The starting design was a minibinder of 65 residues in three helices, modelled against endonuclease III from Leptospiraceae.

Target: MPDPYADFERQKKLVRKLYPRMARRYGQPVCPLHYDPTRPWQLVIAVILSAQCTDERVNQVTPALFAEFTELPQFYQKPIQLLEEKIYSTGFYKNKAKSIQGFARKLDQDLQDSIPTDLKTLQSLPGVGRKTANVVQNELFKTAEGVVVDTHVARISRLWGLSQAPKANAIQIERDLMQILPRQYWLYWSLYLIFLGREFCKARKPDCAGCYLNTVCPAAAS

Starting design: MKTLKELKLTEKQFEKYLEEYLYDALKMEGMSSEEIKEIIKEKNYKIEFFEEELEYDINERIEEE

Folding the sequences together gives this model.
């Protein structure tokens, strides 16, 4: 059996090499989903829409959506079919509409349009799972109680040997990352991996030769 | 790494791998097994939004076989 302490120390050393380089390239990024900062519930809805959809597609949909649905009560007072029509091009639209409706109803009726700041309470909201809660907390409050895991983060985390968990086990991947990453890296780590995955570390034909991490990347062998 | 075209999957093989990918990806998004089964049955998805990740996933599964 390999020495888990040796693997853990190697993983810690690796992230301490990778993070500063990513931070230099990407800075302090914001979530690429567009929303009106005076209506922060728009972000939650945009994140729900982003499930297995591109940020570009979500950003194409949300201007018309938010022009029609300007206030929270409209999301659950108007017929759900109208919401479905506005969001259908993001995929999974019946499930997303149900999630959005449930979230909007809860926030408007029970929480006075106030988005909770802590991860546990965010996760308790209808339509808001672990990933959505992490993203919202990171963007709105610039705090992190967990690490966002989406398909990009899961793929790259396994590629770098930071988790051996099955890719479907986002909770375990997040736990593995939280044990390896210094707490101060949690806020931006996932955005850095998402940007890296789009710019260089692509699923199809990664550009390792152009990747600024290629001298420290454990997977840049060929 | 082979493209979806280069893999030369039968329709049945492709559907199996697609369903496995969707189950994993949507579970990661926090959807229930019941919701995922419904989405797969109704084909309520747009492959172009996740084609590269699907391709990577299929290649990984084949290599592990």
């Amino acid at each position: 059996m390999p020495d888990p302490y040796a693997d853990f120390e190697r993983q810690k050393k690796l992230v301490r090499k990778l993070y500063p380089r990513m931070a230099r390239r990407y800075g302090q990024p914001v979530c690429p989903l567009h929303y009106d900062p005076t209506r922060p519930w728009q972000l939650v809805i945009a994140v729900i829409l982003s499930a297995q959809c591109t940020d570009e597609r979500v950003n194409q949909v949300t201007p018309a959506l938010f022009a029609e649905f300007t206030e929270l009560p409209q999301f659950y007072q108007k017929p759900i079919q109208l919401l479905e029509e506005k969001i259908y091009s993001t995929g999974f639209y019946k499930n997303k509409a149900k999630s959005i409706q449930g979230f909007a109803r809860k926030l408007d009726q029970d929480l006075q349009d106030s988005i909770p700041t802590d991860l546990k309470t965010l996760q308790s909201l209808p339509g808001v799972g672990r990933k959505t809660a992490n993203v919202v907390q990171n963007e709105l409050f610039k705090t992190a109680e967990g690490v966002v895991v989406d398909t990009h983060v899961a793929r790259i985390s396994r590629l770098w040997g930071l988790s051996q968990a099955p890719k479907a086990n986002a909770i375990q991947i997040e736990r593995d990352l939280m044990q390896i990453l210094p707490r101060q890296y949690w806020l931006y780590w996932s955005l850095y991996l998402i940007f890296l995955g789009r710019e260089f570390c692509k699923a199809r034909k990664p550009d390792c030769a152009g990747c600024y991490l290629n001298t420290v990347c454990p997977a840049a062998a060929s | 790494m082979k493209t979806l075209k280069e893999l030369k999957l039968t329709e049945k093989q492709f559907e199996k791998y697609l369903e496995e990918y969707l189950y994993d990806a949507l579970k990661m998004e926090g959807m229930s097994s019941e919701e995922i089964k419904e989405i797969i049955k109704e084909k309520n998805y747009k492959i172009e939004f996740f084609e590269e990740e699907l391709e990577y996933d299929i290649n990984e599964r084949i290599e592990e076989e």

Helix 1 lay against the target's Q52, K131 and a patch around T151. Side chains from helices 1 and 2 and the following loop gathered around target F92, while the acidic helix 3 faced target R155, R158, K167 and R204. All structures and outcomes here were model predictions, untested by experiment. Each round was compared with the baseline, the best design up to that point.

## Round 1: Y45W and E55D

After Y45W and E55D, the binder showed a predicted loss in affinity relative to the baseline. Loop residue 45 still rested on target F92, and residue 55 in helix 3 kept its salt bridge to target R204. Contacts with target Y93 and T90 were lost elsewhere, but neither mutation could be singled out.

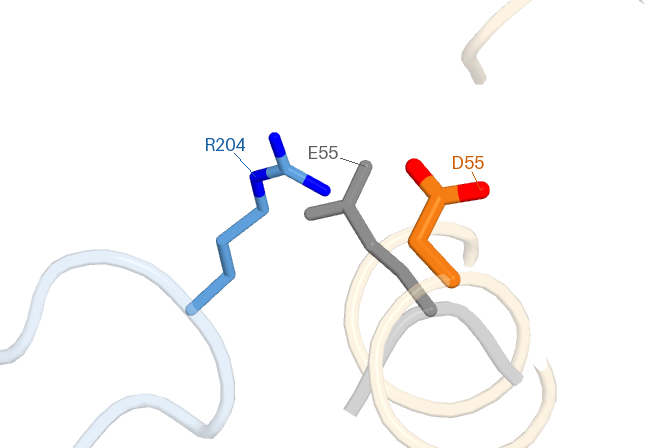
E55D beside target R204, with the old side chain in gray, the new one in orange and target residues in blue. Here and below, any dashes link polar atoms that lie close in one sampled model; the discussion ignores those that don't recur across predictions.

## Round 2: E29W

E29W produced looser predicted binding than the baseline. The glutamate in helix 1 had touched target A51, hydrogen-bonded to Q52 and formed a salt bridge with K131. Tryptophan lay against target V47, S50, A51 and K131, but its broader packing apparently could not replace those polar bonds.

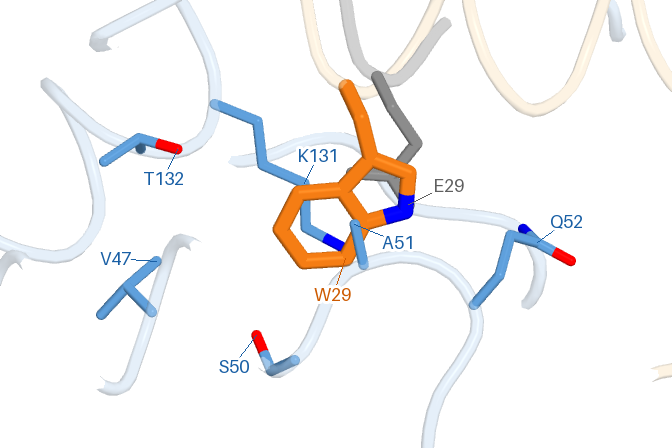
E29W among target V47, S50, A51, Q52 and K131.

## Round 3: L26E and E53Q

Together, L26E and E53Q were predicted to make the design a far looser binder, and it could not be placed reliably on the target. L26 in helix 1 had rested on target F92, and E53 in helix 3 had paired with target R155. Putting a charge into a nonpolar contact, removing a salt bridge, or both may have been responsible.

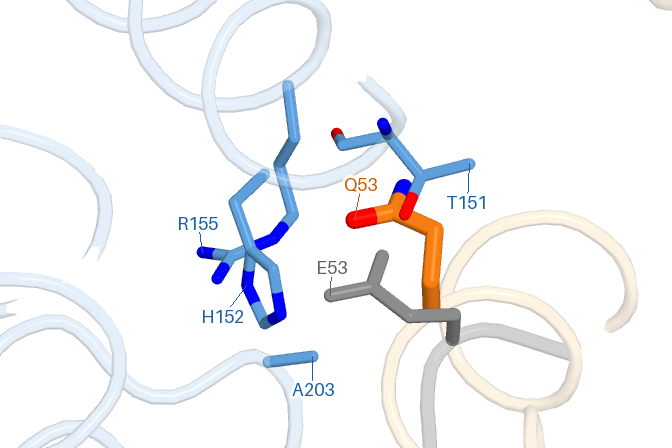
E53Q laid onto the earlier pose, near target T151, H152, R155 and A203.

## Round 4: K46R

After K46R, computed affinity was about level with the baseline. The loop lysine had leaned on target S89, whereas arginine, with the same charge, only grazed target Y88. The mutation was not adopted in this round.

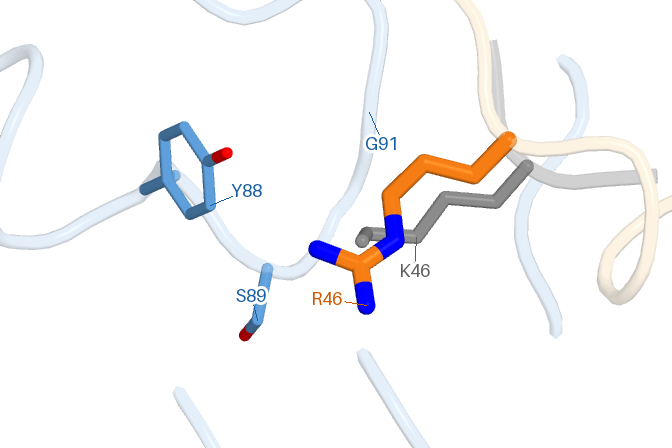
K46R near target Y88, S89 and G91.

## Round 5: Y56I

Y56I produced much looser predicted binding, with no dependable model of the complex. The tyrosine in helix 3 had lain against target R155 and A203. An aromatic ring offers a broad face to an arginine, which the shorter, branched isoleucine probably could not match.

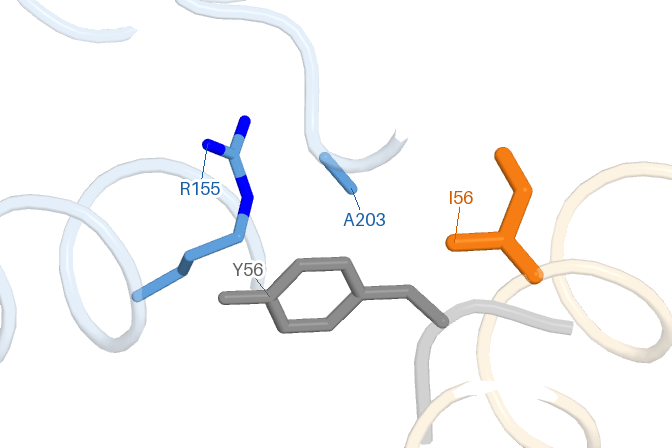
Y56I beside target R155 and A203.

## Round 6: M28S and D57F

M28S with D57F made the design a looser binder in the model. M28 in helix 1 had spanned target D150, T151, A154 and A170; serine kept only A170 of these and hydrogen-bonded to the target backbone at A168 and A170. In helix 3, D57F exchanged a salt bridge to target K167 for no lasting contact. Either loss could have mattered.

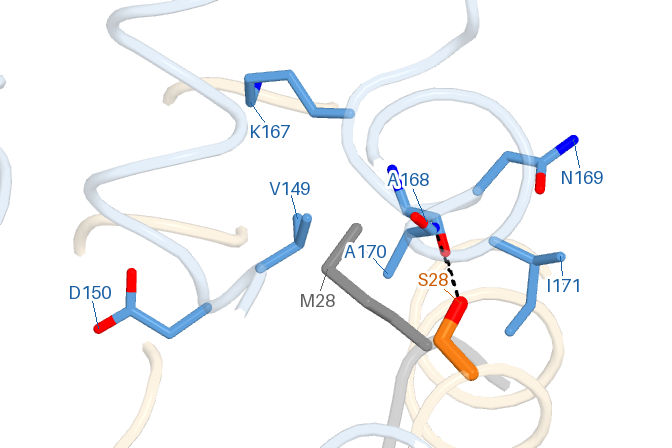
M28S near target D150, A168 and A170.

## Round 7: E29Q

After E29Q, the binder lost predicted affinity. Glutamine still touched target A51, but the bonds to target Q52 and K131 were gone, and neighboring binder M28 lost some packing. Because glutamine is nearly the same shape as glutamate, the result pointed to the importance of the charge.

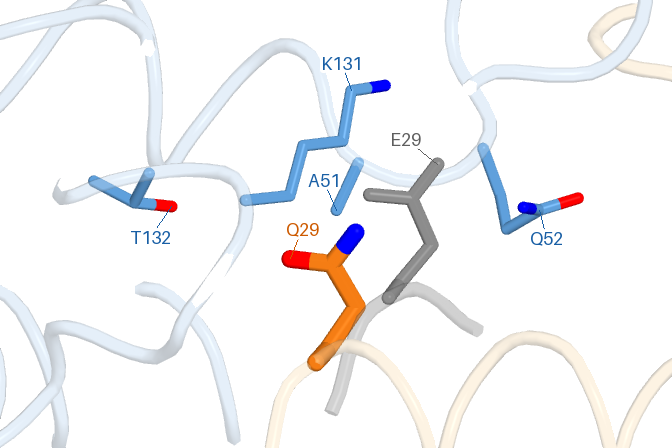
E29Q beside target A51, Q52 and K131.

## Round 8: E64D

E64D produced predicted binding roughly equivalent to the baseline. At the end of helix 3, neither acid held a persistent contact with the target, so shortening the side chain presumably disturbed little.

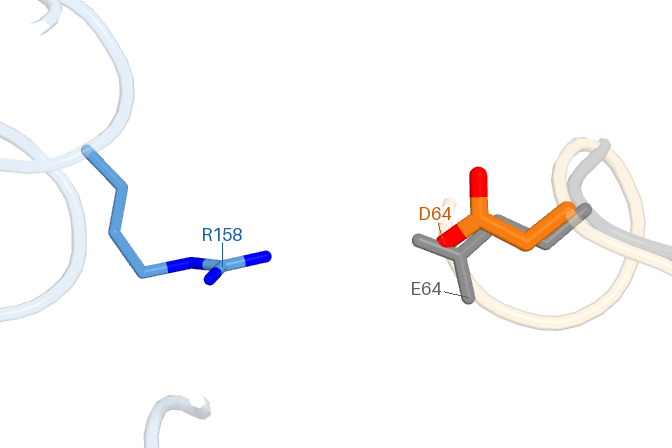
E64D shown with target R158.

## Round 9: E29L

E29L was predicted to make the design a looser binder, and its placement on the target was uncertain. Leucine is close to glutamate in size, but its nonpolar side chain could not supply the bonds to target Q52 and K131, a plausible reason for the decline.

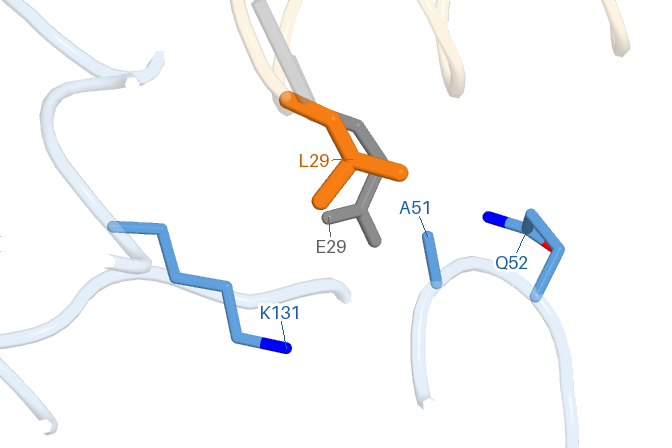
E29L with target A51, Q52 and K131.

## Round 10: F49M

After F49M, modelled affinity stayed near that of the baseline, which remained the starting design. The phenylalanine in helix 3 had touched target C53, R57, S89 and T90, while methionine reached only C53 and T90. The aromatic ring therefore seemed dispensable.

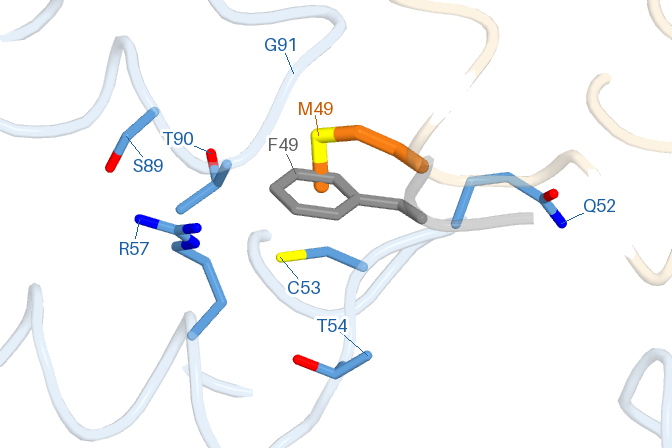
F49M among target C53, R57, S89 and T90.

## Round 11: N44D and K46R

N44D with K46R produced tighter predicted binding, and both were carried forward. Loop residue N44 had rested against target F92 and Y93. Aspartate formed hydrogen bonds to the target backbone at Y93, K94 and N95, the start of a helix, where exposed amide groups commonly suit a negative charge. Binder R46 now lay against target Y88 and hydrogen-bonded to it. Since K46R alone had changed little, the gain appeared to need N44D, either by itself or in cooperation with the arginine.

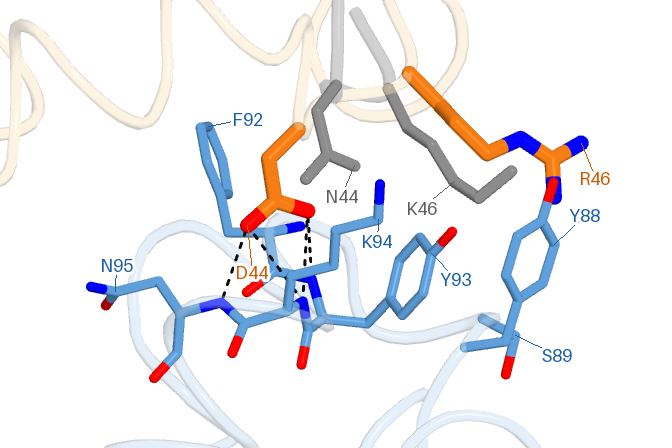
N44D and K46R beside target Y88, S89 and F92 through N95.

## Round 12: M28D

M28D made the design a looser binder than the new baseline, according to the prediction. Methionine had covered target D150, T151, A154, K167 and A168, whereas aspartate touched only target A170. As with serine, a short polar side chain seemed unable to fill this patch, and a negative charge near target D150 may have added to the cost.

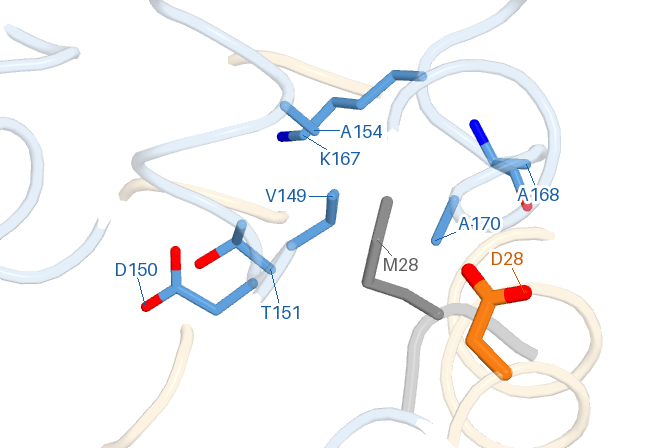
M28D among target D150, T151, A154, K167, A168 and A170.

## Round 13: E29K

After E29K, predicted affinity fell below the baseline. Lysine kept the contact with target A51, lost the hydrogen bonds to target Q52 and brought a positive charge close to target K131. An attraction had probably become a repulsion.

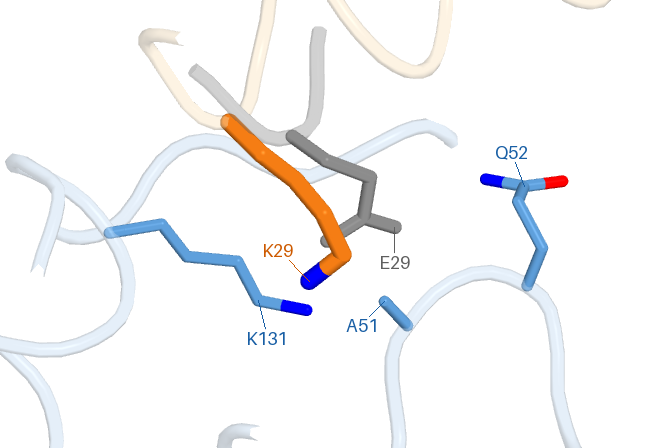
E29K near target A51, Q52 and K131.

## Round 14: F49N

F49N produced tighter computed binding and joined the baseline. Phenylalanine had lain over target S89, T90 and G91; asparagine touched target C53 and hydrogen-bonded to the backbone of S89 and T90. Methionine had earlier done about as well as the ring, so the advantage plausibly came from giving the target backbone a polar partner.

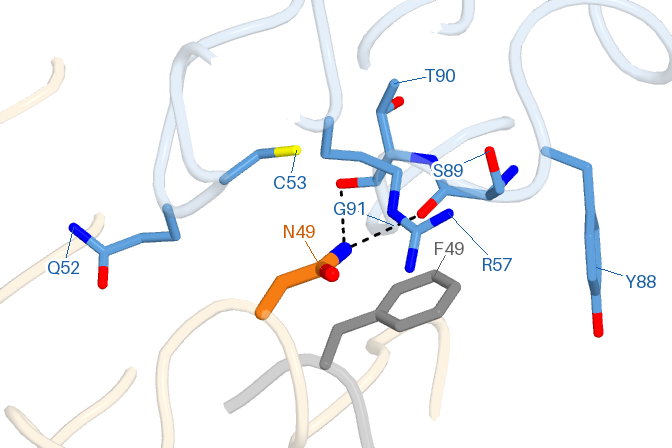
F49N among target C53, S89, T90 and G91.

## Round 15: M31F

M31F was predicted to make the design a tighter binder and was retained. In the loop after helix 1, both side chains rested on target N95. The more rigid ring may have fitted better, but the contacts did not explain the gain.

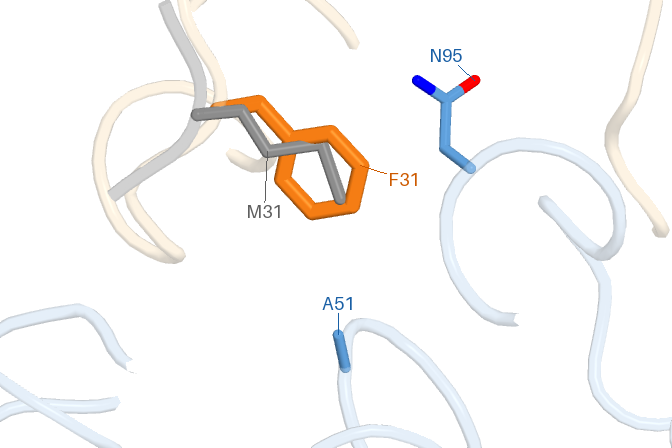
M31F near target A51 and N95.

## Round 16: F50Y

After F50Y, expected affinity was on a par with the baseline, and the mutation was not kept. In helix 3, tyrosine preserved the contact with target F92 and also reached target Q52. Binder D44 meanwhile lost some of its contacts with target F92 and K94, which may have offset any benefit.

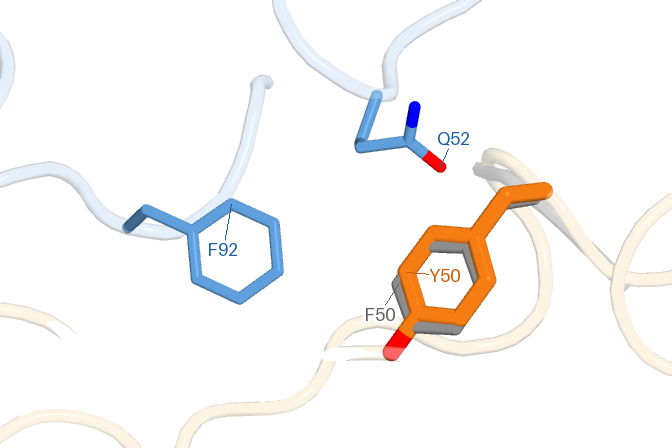
F50Y beside target Q52 and F92.

## Round 17: E29M

E29M produced far looser predicted binding than the baseline. Methionine settled against target V47, A51 and K131, without the hydrogen bonds to target Q52 or the salt bridge to K131, and binder M28 slipped away from target T151 and A154. Nonpolar contact again seemed a poor substitute for the carboxylate.

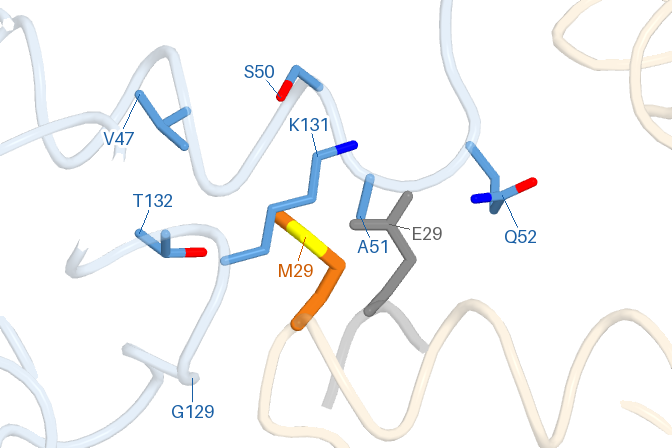
E29M among target V47, A51, Q52 and K131.

## The resulting design

The best design overall carried M31F, N44D, K46R and F49N. It was predicted to bind far better than the starting design, and its interface was modelled with confidence.

Final design: MKTLKELKLTEKQFEKYLEEYLYDALKMEGFSSEEIKEIIKEKDYRIENFEEELEYDINERIEEE

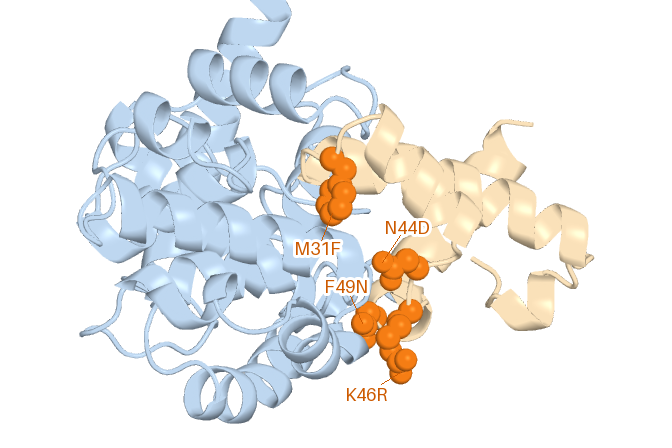
The whole final complex, with the target in pale blue, the binder in pale orange and side chains that differ from the start as orange spheres.

## What the target wanted

The predictions favored well-placed polar groups on the binder. The clearest was glutamate at 29, bonded to target Q52 and K131. Aspartate at 44, accompanied by arginine at 46, suited the target backbone around Y93, and asparagine at 49 suited that of S89 and T90.

Around these, the predictions favored larger side chains: methionine at 28 across target T151 and A154, phenylalanine at 31 on target N95, and tyrosine at 56 against target R155 and A203. The best design also surrounded target F92 with binder L22, L26, I39, Y45 and F50, and paired acids at 55, 57 and 60 with target R204, K167 and R158, although the individual worth of these contacts was not established.

The predictions argued against neutral or positive residues at 29, short polar residues at 28 and isoleucine in place of the ring at 56. On the weaker evidence of paired mutations, they also advised against a charge at 26 and against removing the acid at 53 or 57.